Designing a minibinder against Cardiobacterium CcmI

The target is the C-type cytochrome biogenesis protein CcmI from Cardiobacterium.

Target sequence, possibly one domain of the protein: MKFLLWFALVAFVVWKIGRDWRRARGVQGRLEARTAAEAAFERIMFSLECQLANGEIDEAQFRILREQAFAQLQRALKEAGF

Starting binder sequence: SAEETLRQIIRVIRRNPPETSIRIAKRIIRVLELDGVSPEEIARVIRRIVEEMERELGMPPEEALRLLLQ

Computed backbone of the complex, before any changes:
């Protein structure tokens, strides 16, 4: 009787850990997509700032392109569940 | 790529005041961090940027490092 209850407790704990791994894996996938979206945004902004600094675009064009890059980031975050 | 990125930031350093160069350099360091580039590679990129700022802008390496890492 005491050993059966102990065995049932251990089985329940193992089952619960397996279920939690499934949930944790889903969360980690969203965090990786979030990181990828932020990296893409930072690359776009690096290119835009270089173009502005080199005189290839002016400040008005820079603002328009920055807003587009930000909108792209927000869209990517929304698709990743944020 | 790291080589293309270094070429772009070096061009910025040569054409721009220190404040602009620092801001853009900090952004590329963040890009490399987000891309999962190794700390050793990032340190090499920072070293190259600091060397270029000293050569082109006359900025002391200690000051450049402080500004890039703050």
């Amino acid at each position: 009787m005491k050993f059966l209850l102990w065995f049932a407790l251990v089985a329940f704990v193992v089952w619960k850990i397996g279920r939690d791994w499934r949930r944790a894996r889903g969360v980690q996938g969203r965090l990786e997509a979030r990181t990828a979206a932020e990296a893409a945004f930072e690359r776009i902004m690096f290119s835009l700032e270089c173009q502005l600094a080199n005189g290839e675009i002016d400040e008005a064009q820079f603002r328009i392109l920055r807003e587009q890059a930000f909108a792209q980031l927000q869209r990517a975050l929304k698709e990743a569940g944020f | 790529s790291a080589e293309e990125t270094l070429r772009q930031i070096i061009r910025v350093i040569r054409r721009n005041p220190p404040e602009t160069s620092i801001r853009i350099a900090k952004r590329i360091i963040r890009v490399l961090e987000l891309d999962g580039v190794s700390p050793e590679e990032i340190a090499r990129v920072i070293r190259r940027i600091v060397e270029e700022m000293e050569r082109e802008l006359g900025m002391p390496p200690e000051e450049a490092l402080r500004l890039l890492l703050q």

All structures and outcomes here are computed predictions, not experimental measurements.

Problem: R23Y and R30Q replace two arginines in helix 2 of the starting binder, which has no reliable placement on the target. What does removing these charges do?

Solution: Predicted binding is about unchanged, and the starting design stays. The candidate cannot be placed reliably either, so there are no contacts to interpret.

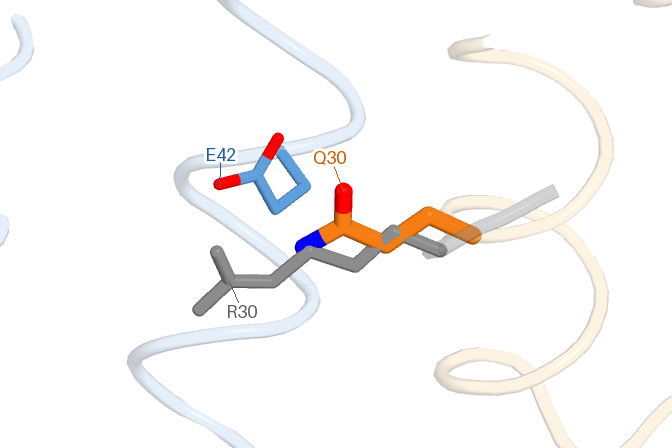
R30Q near target Glu42, with the old side chain gray, the new one orange and target residues blue. Throughout, dashed lines are the polar contacts of just the one model drawn; some don't hold up in repeat predictions, and the text doesn't count them.

Problem: I9K and R11I alter helix 1, and R30H alters helix 2. None of the old residues has a defined target partner. How does this candidate compare?

Solution: It scores below the starting design, and its placement remains uncertain. A charge at hydrophobic position 9 may be unfavorable, but no contacts confirm this.

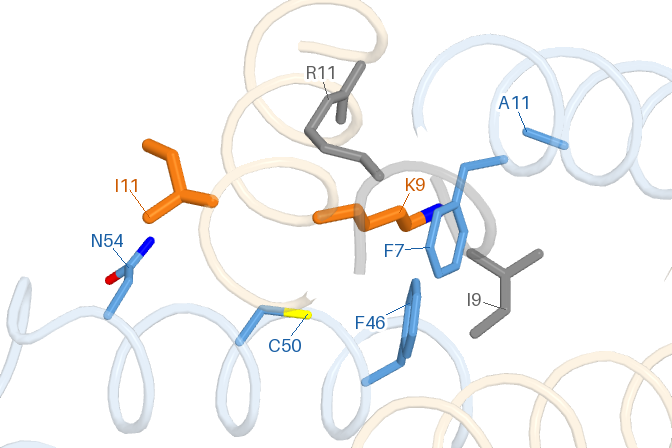
I9K and R11I, with the old binder laid onto the new pose, near target Phe7, Ala11, Phe46, Cys50 and Asn54.

Problem: A43G removes a methyl group from binder helix 3, where Ala43 has no established target contact. What follows?

Solution: The substitution is predicted to strengthen binding and is carried forward. The binder now has a credible placement, but Gly43 makes no lasting target contact, so any effect is probably indirect.

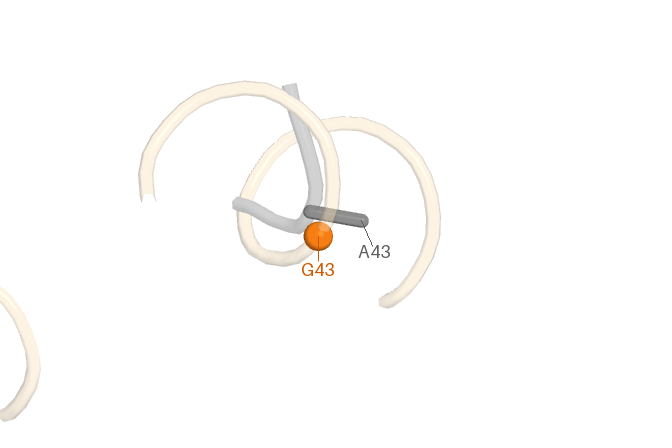
A43G, with no target residue close enough to draw.

Problem: R23V and R27E change helix 2. Binder Arg23 forms a salt bridge with target Glu49, while Arg27 pairs with target Glu42 and Glu49 and lies against Met45 and Phe46. How does binding respond?

Solution: It is predicted to weaken sharply, and the binder loses its defined placement. The likely reason is that both substitutions remove positive charge from an acidic patch, and one adds a negative charge.

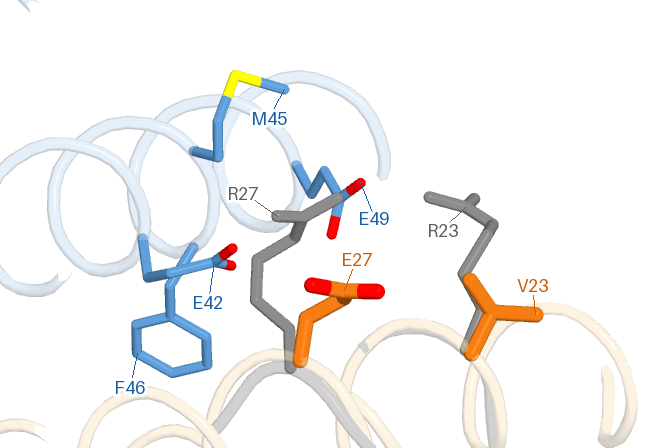
R27E and R23V, laid onto the earlier design's pose, with target Glu42, Met45, Phe46 and Glu49.

Problem: A candidate combines R15S, R23K and V31K. Binder Arg15 in helix 1 grazes target Asn54, Arg23 pairs with target Glu49, and Val31 in helix 2 rests against target Glu42 and Arg43. What is the effect?

Solution: The set is predicted to destabilize the complex, leaving no dependable placement. Lys23 preserves the charge, so Lys31 near target Arg43 is a plausible cause, though it is not tested alone.

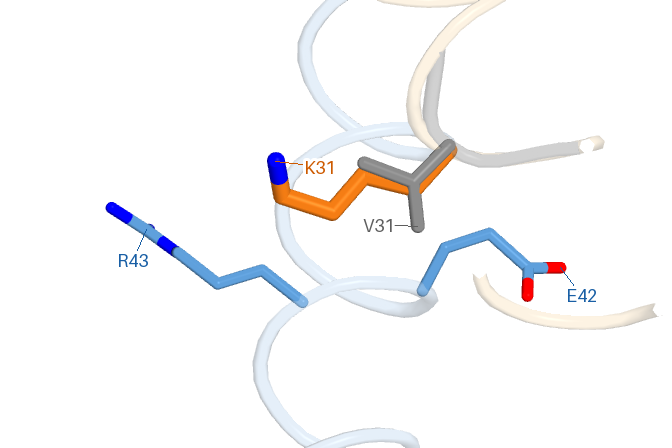
V31K beside target Glu42 and Arg43.

Problem: R15S, R27I and R30N replace three binder arginines. Arg15 brushes target Asn54, Arg27 bridges target Glu42 and Glu49, and Arg30 also pairs with Glu42. How do neutral side chains fare?

Solution: This candidate scores far below the best design so far and has no trustworthy placement. Losing the salt bridges to the target's glutamates probably contributes.

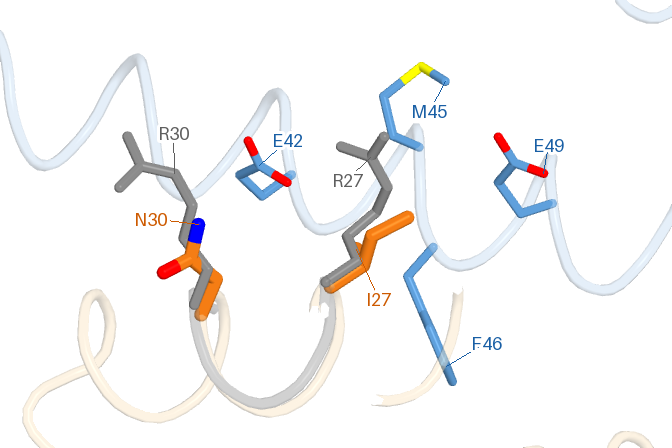
R27I and R30N with target Glu42, Met45, Phe46 and Glu49.

Problem: I28G and L34A shrink two helix 2 residues. Binder Ile28 sits against target Phe46, and Leu34 against target Glu38 and Ala39. What happens to the complex?

Solution: The pair is predicted to stabilize it greatly, and both are kept. Gly28 only skims target Phe46, Ala34 retains target Ala39, and binder Arg30 stops packing against target Glu42. Binder Ile9 and Val31 now reach Phe46, suggesting that less bulk lets the aromatic ring settle between helices 1 and 2.

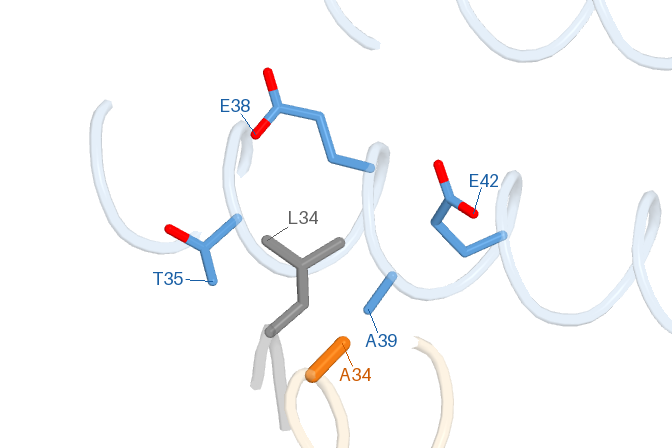
L34A with target Thr35, Glu38, Ala39 and Glu42.

Problem: Q8L and R15Q in helix 1 accompany A34W in helix 2. Binder Gln8, Arg15 and Ala34 contact target Phe46, Asn54 and Ala39, respectively. What results?

Solution: Together they are predicted to diminish binding. Leu8 keeps target Phe46, Trp34 spreads over target Glu38, Ala39 and Glu42, and Gln15 hardly reaches target Asn54, which gains a hydrogen bond with binder Asn16. These contacts do not clearly explain the decline.

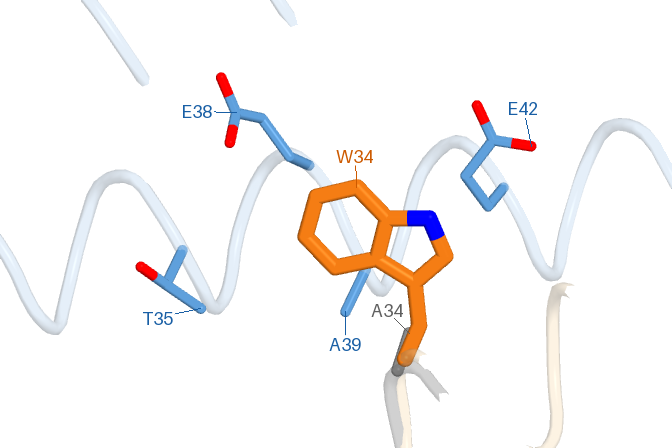
A34W with target Thr35, Glu38, Ala39 and Glu42.

Problem: Consider T5V, R23P and A34L. Binder Thr5 in helix 1 hydrogen-bonds to target Arg43 and touches Phe46, Arg23 pairs with target Glu49, and Ala34 meets target Ala39. Where does this candidate land?

Solution: It scores above the best design so far, and all three substitutions are carried forward. Val5 keeps target Phe46 without the hydrogen bond, Pro23 has no steady partner, and Leu34 covers target Ala39 and Glu42. Binder Val12 gains packing with target Ala53 and Arg30 with target Glu42, while Val31 leaves target Phe46. The added packing may outweigh the lost polar contacts.

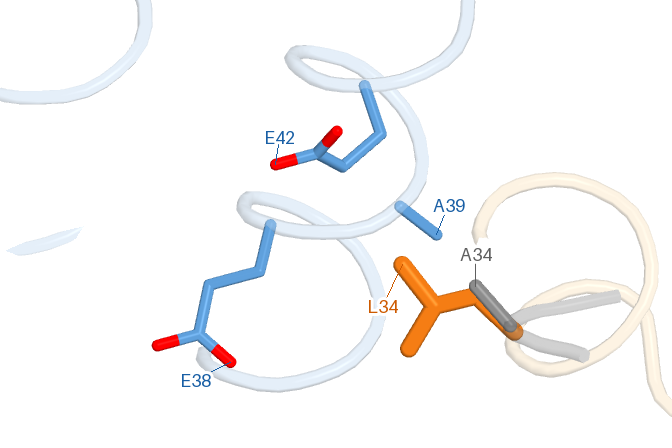
A34L with target Glu38, Ala39 and Glu42.

Problem: R15K, R27E and V31M come together. Binder Arg15 grazes target Asn54, Arg27 bridges target Glu42 and Glu49, and Val31 touches target Glu42 and Arg43. What is expected?

Solution: Binding is predicted to weaken greatly. Lys15 meets target Asn54 and Met31 meets target Arg43 and Phe46, but binder Val12, Arg30 and Leu34 each lose packing. Glu27 sits close to target Glu49, so repulsion in place of salt bridges is the likely cause.

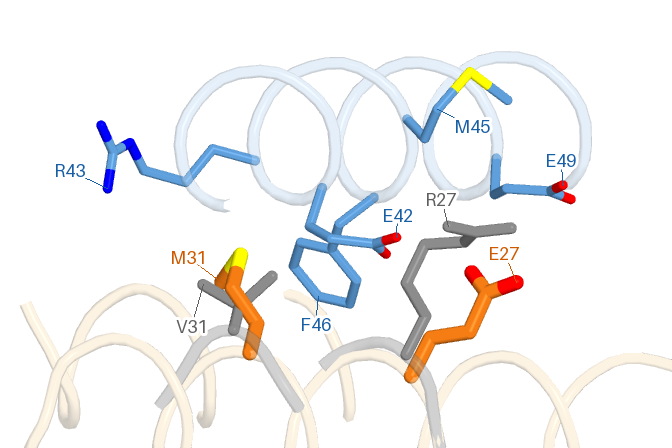
R27E and V31M with target Glu42, Arg43, Met45, Phe46 and Glu49.

Problem: What about R11Q, R27N and V31M? Binder Arg11 lies against target Asn54, Arg27 spans target Glu42 and Glu49, and Val31 contacts target Glu42 and Arg43.

Solution: The combination is predicted to destabilize the complex severely. Gln11 scarcely reaches target Asn54, Met31 adds target Phe46, and Asn27 offers only a hydrogen bond to target Glu49. A short, neutral residue probably cannot replace arginine's charge and reach, although the other substitutions may contribute.

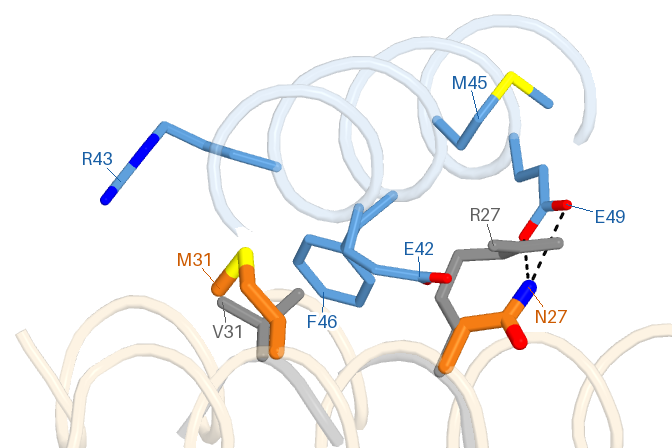
R27N and V31M with target Glu42, Arg43, Met45, Phe46 and Glu49.

Problem: V5L, V31I and D35E each add a carbon. Binder Val5 touches target Phe46, Val31 touches target Glu42 and Arg43, and Asp35 in helix 2 forms a salt bridge with that arginine. Does the size matter?

Solution: The candidate scores about level with the best design so far and is not kept. Leu5 adds target Arg43, Ile31 adds target Phe46, and Glu35 preserves the salt bridge. Extra packing along helix 2 may be offset as binder Val12 and Asn16 lose packing against target Ala53.

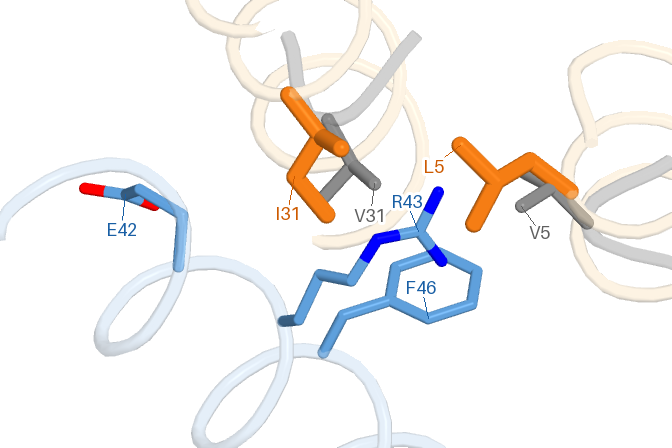
V31I and V5L with target Glu42, Arg43 and Phe46.

Problem: V5T is paired with E56A. Binder Val5 rests on target Phe46, while Glu56 in helix 3 has no persistent target partner. What changes?

Solution: Predicted binding holds roughly steady, and neither is adopted. Binder Arg30 loses its packing with target Glu42, but Thr5 still meets target Phe46, probably because threonine resembles valine in shape.

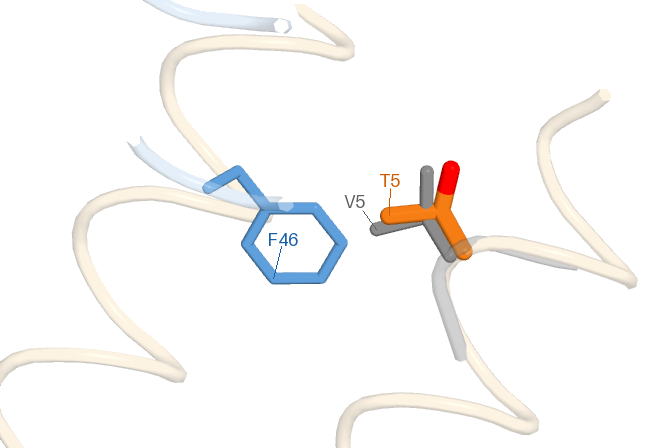
V5T beside target Phe46.

Problem: L34A alone trims a binder residue that contacts target Ala39 and Glu42. How does it fare?

Solution: It scores about the same, and Leu34 stays. Ala34 keeps only target Ala39, while binder Val31 gains target Phe46. Leucine's extra reach appears dispensable.

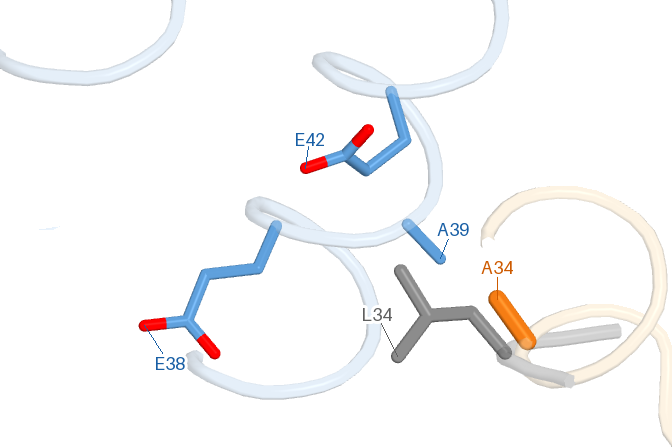
L34A with target Glu38, Ala39 and Glu42.

Problem: M53A shortens binder Met53, a helix 3 residue with no stable target contact. What does this do?

Solution: The complex is predicted to be about as stable as before, so Met53 remains. Binder Val31 picks up target Phe46, but the new alanine stays off the interface, which probably explains the tolerance.

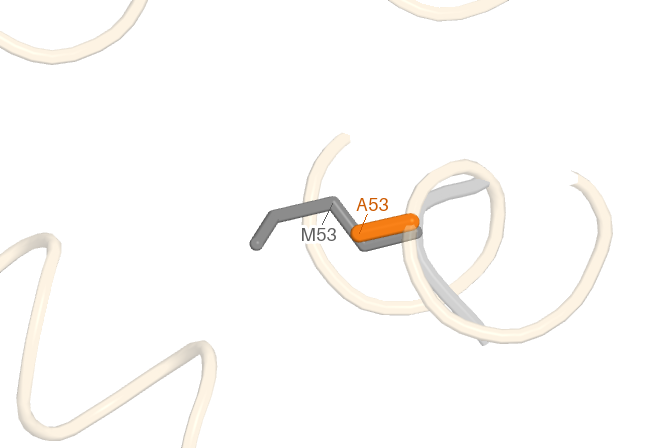
M53A, with no target residue near enough to show.

Problem: V5T alone places a hydroxyl where binder Val5 meets target Phe46. Is binding affected?

Solution: The prediction is essentially unchanged, and Val5 is retained. Thr5 keeps the same contact, suggesting that either branched side chain serves.

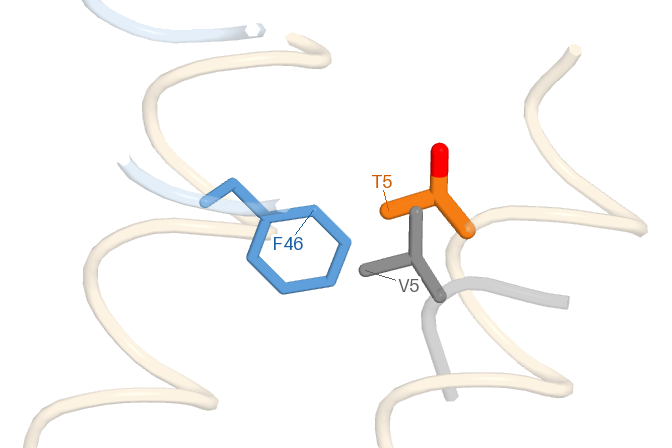
V5T with target Phe46.

Problem: L57N makes a helix 3 position polar. Binder Leu57 has no consistent target contact. What is the outcome?

Solution: The candidate scores on a par with the best design so far and is set aside. Asn57 also lacks a target partner, which likely accounts for the result.

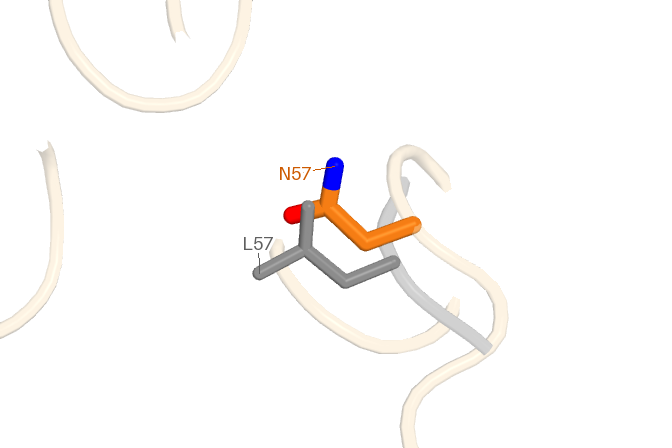
L57N, with no target residue within drawing range.

The best design overall carries T5V, R23P, I28G and A43G, with Leu34 restored, and scores far above the start. Its sequence is: SAEEVLRQIIRVIRRNPPETSIPIAKRGIRVLELDGVSPEEIGRVIRRIVEEMERELGMPPEEALRLLLQ

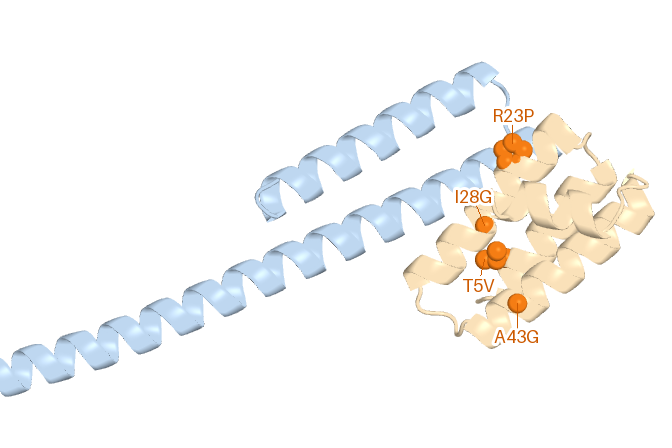
The final complex, with the target pale blue, the binder pale orange and side chains that differ from the start as orange spheres.

The predictions favor a binder that surrounds target Phe46 and complements the charges beside it. Binder Val5, Gln8, Ile9, Ile24 and Arg27 pack around that ring, with threonine serving about as well at position 5. Glycine at 28 may make room, though neither it nor Pro23 is tested alone. Gly43 is favored despite lying off the interface.

Position 27 appears to need a long, positive side chain that reaches target Glu42 and Glu49. Every candidate replacing Arg27 scores far lower, although each carries other substitutions too. An acidic residue at binder position 35 pairs with target Arg43, valine or isoleucine suits position 31, and leucine or alanine at 34 covers target Ala39. Binder Arg30 rests against target Glu42, while Arg11, Val12 and loop residue Asn16 engage the target around Cys50, Ala53 and Asn54.

The predictions argue against acidic or shorter neutral residues at binder position 27 and, less firmly, against lysine at 9 or 31 and tryptophan at 34.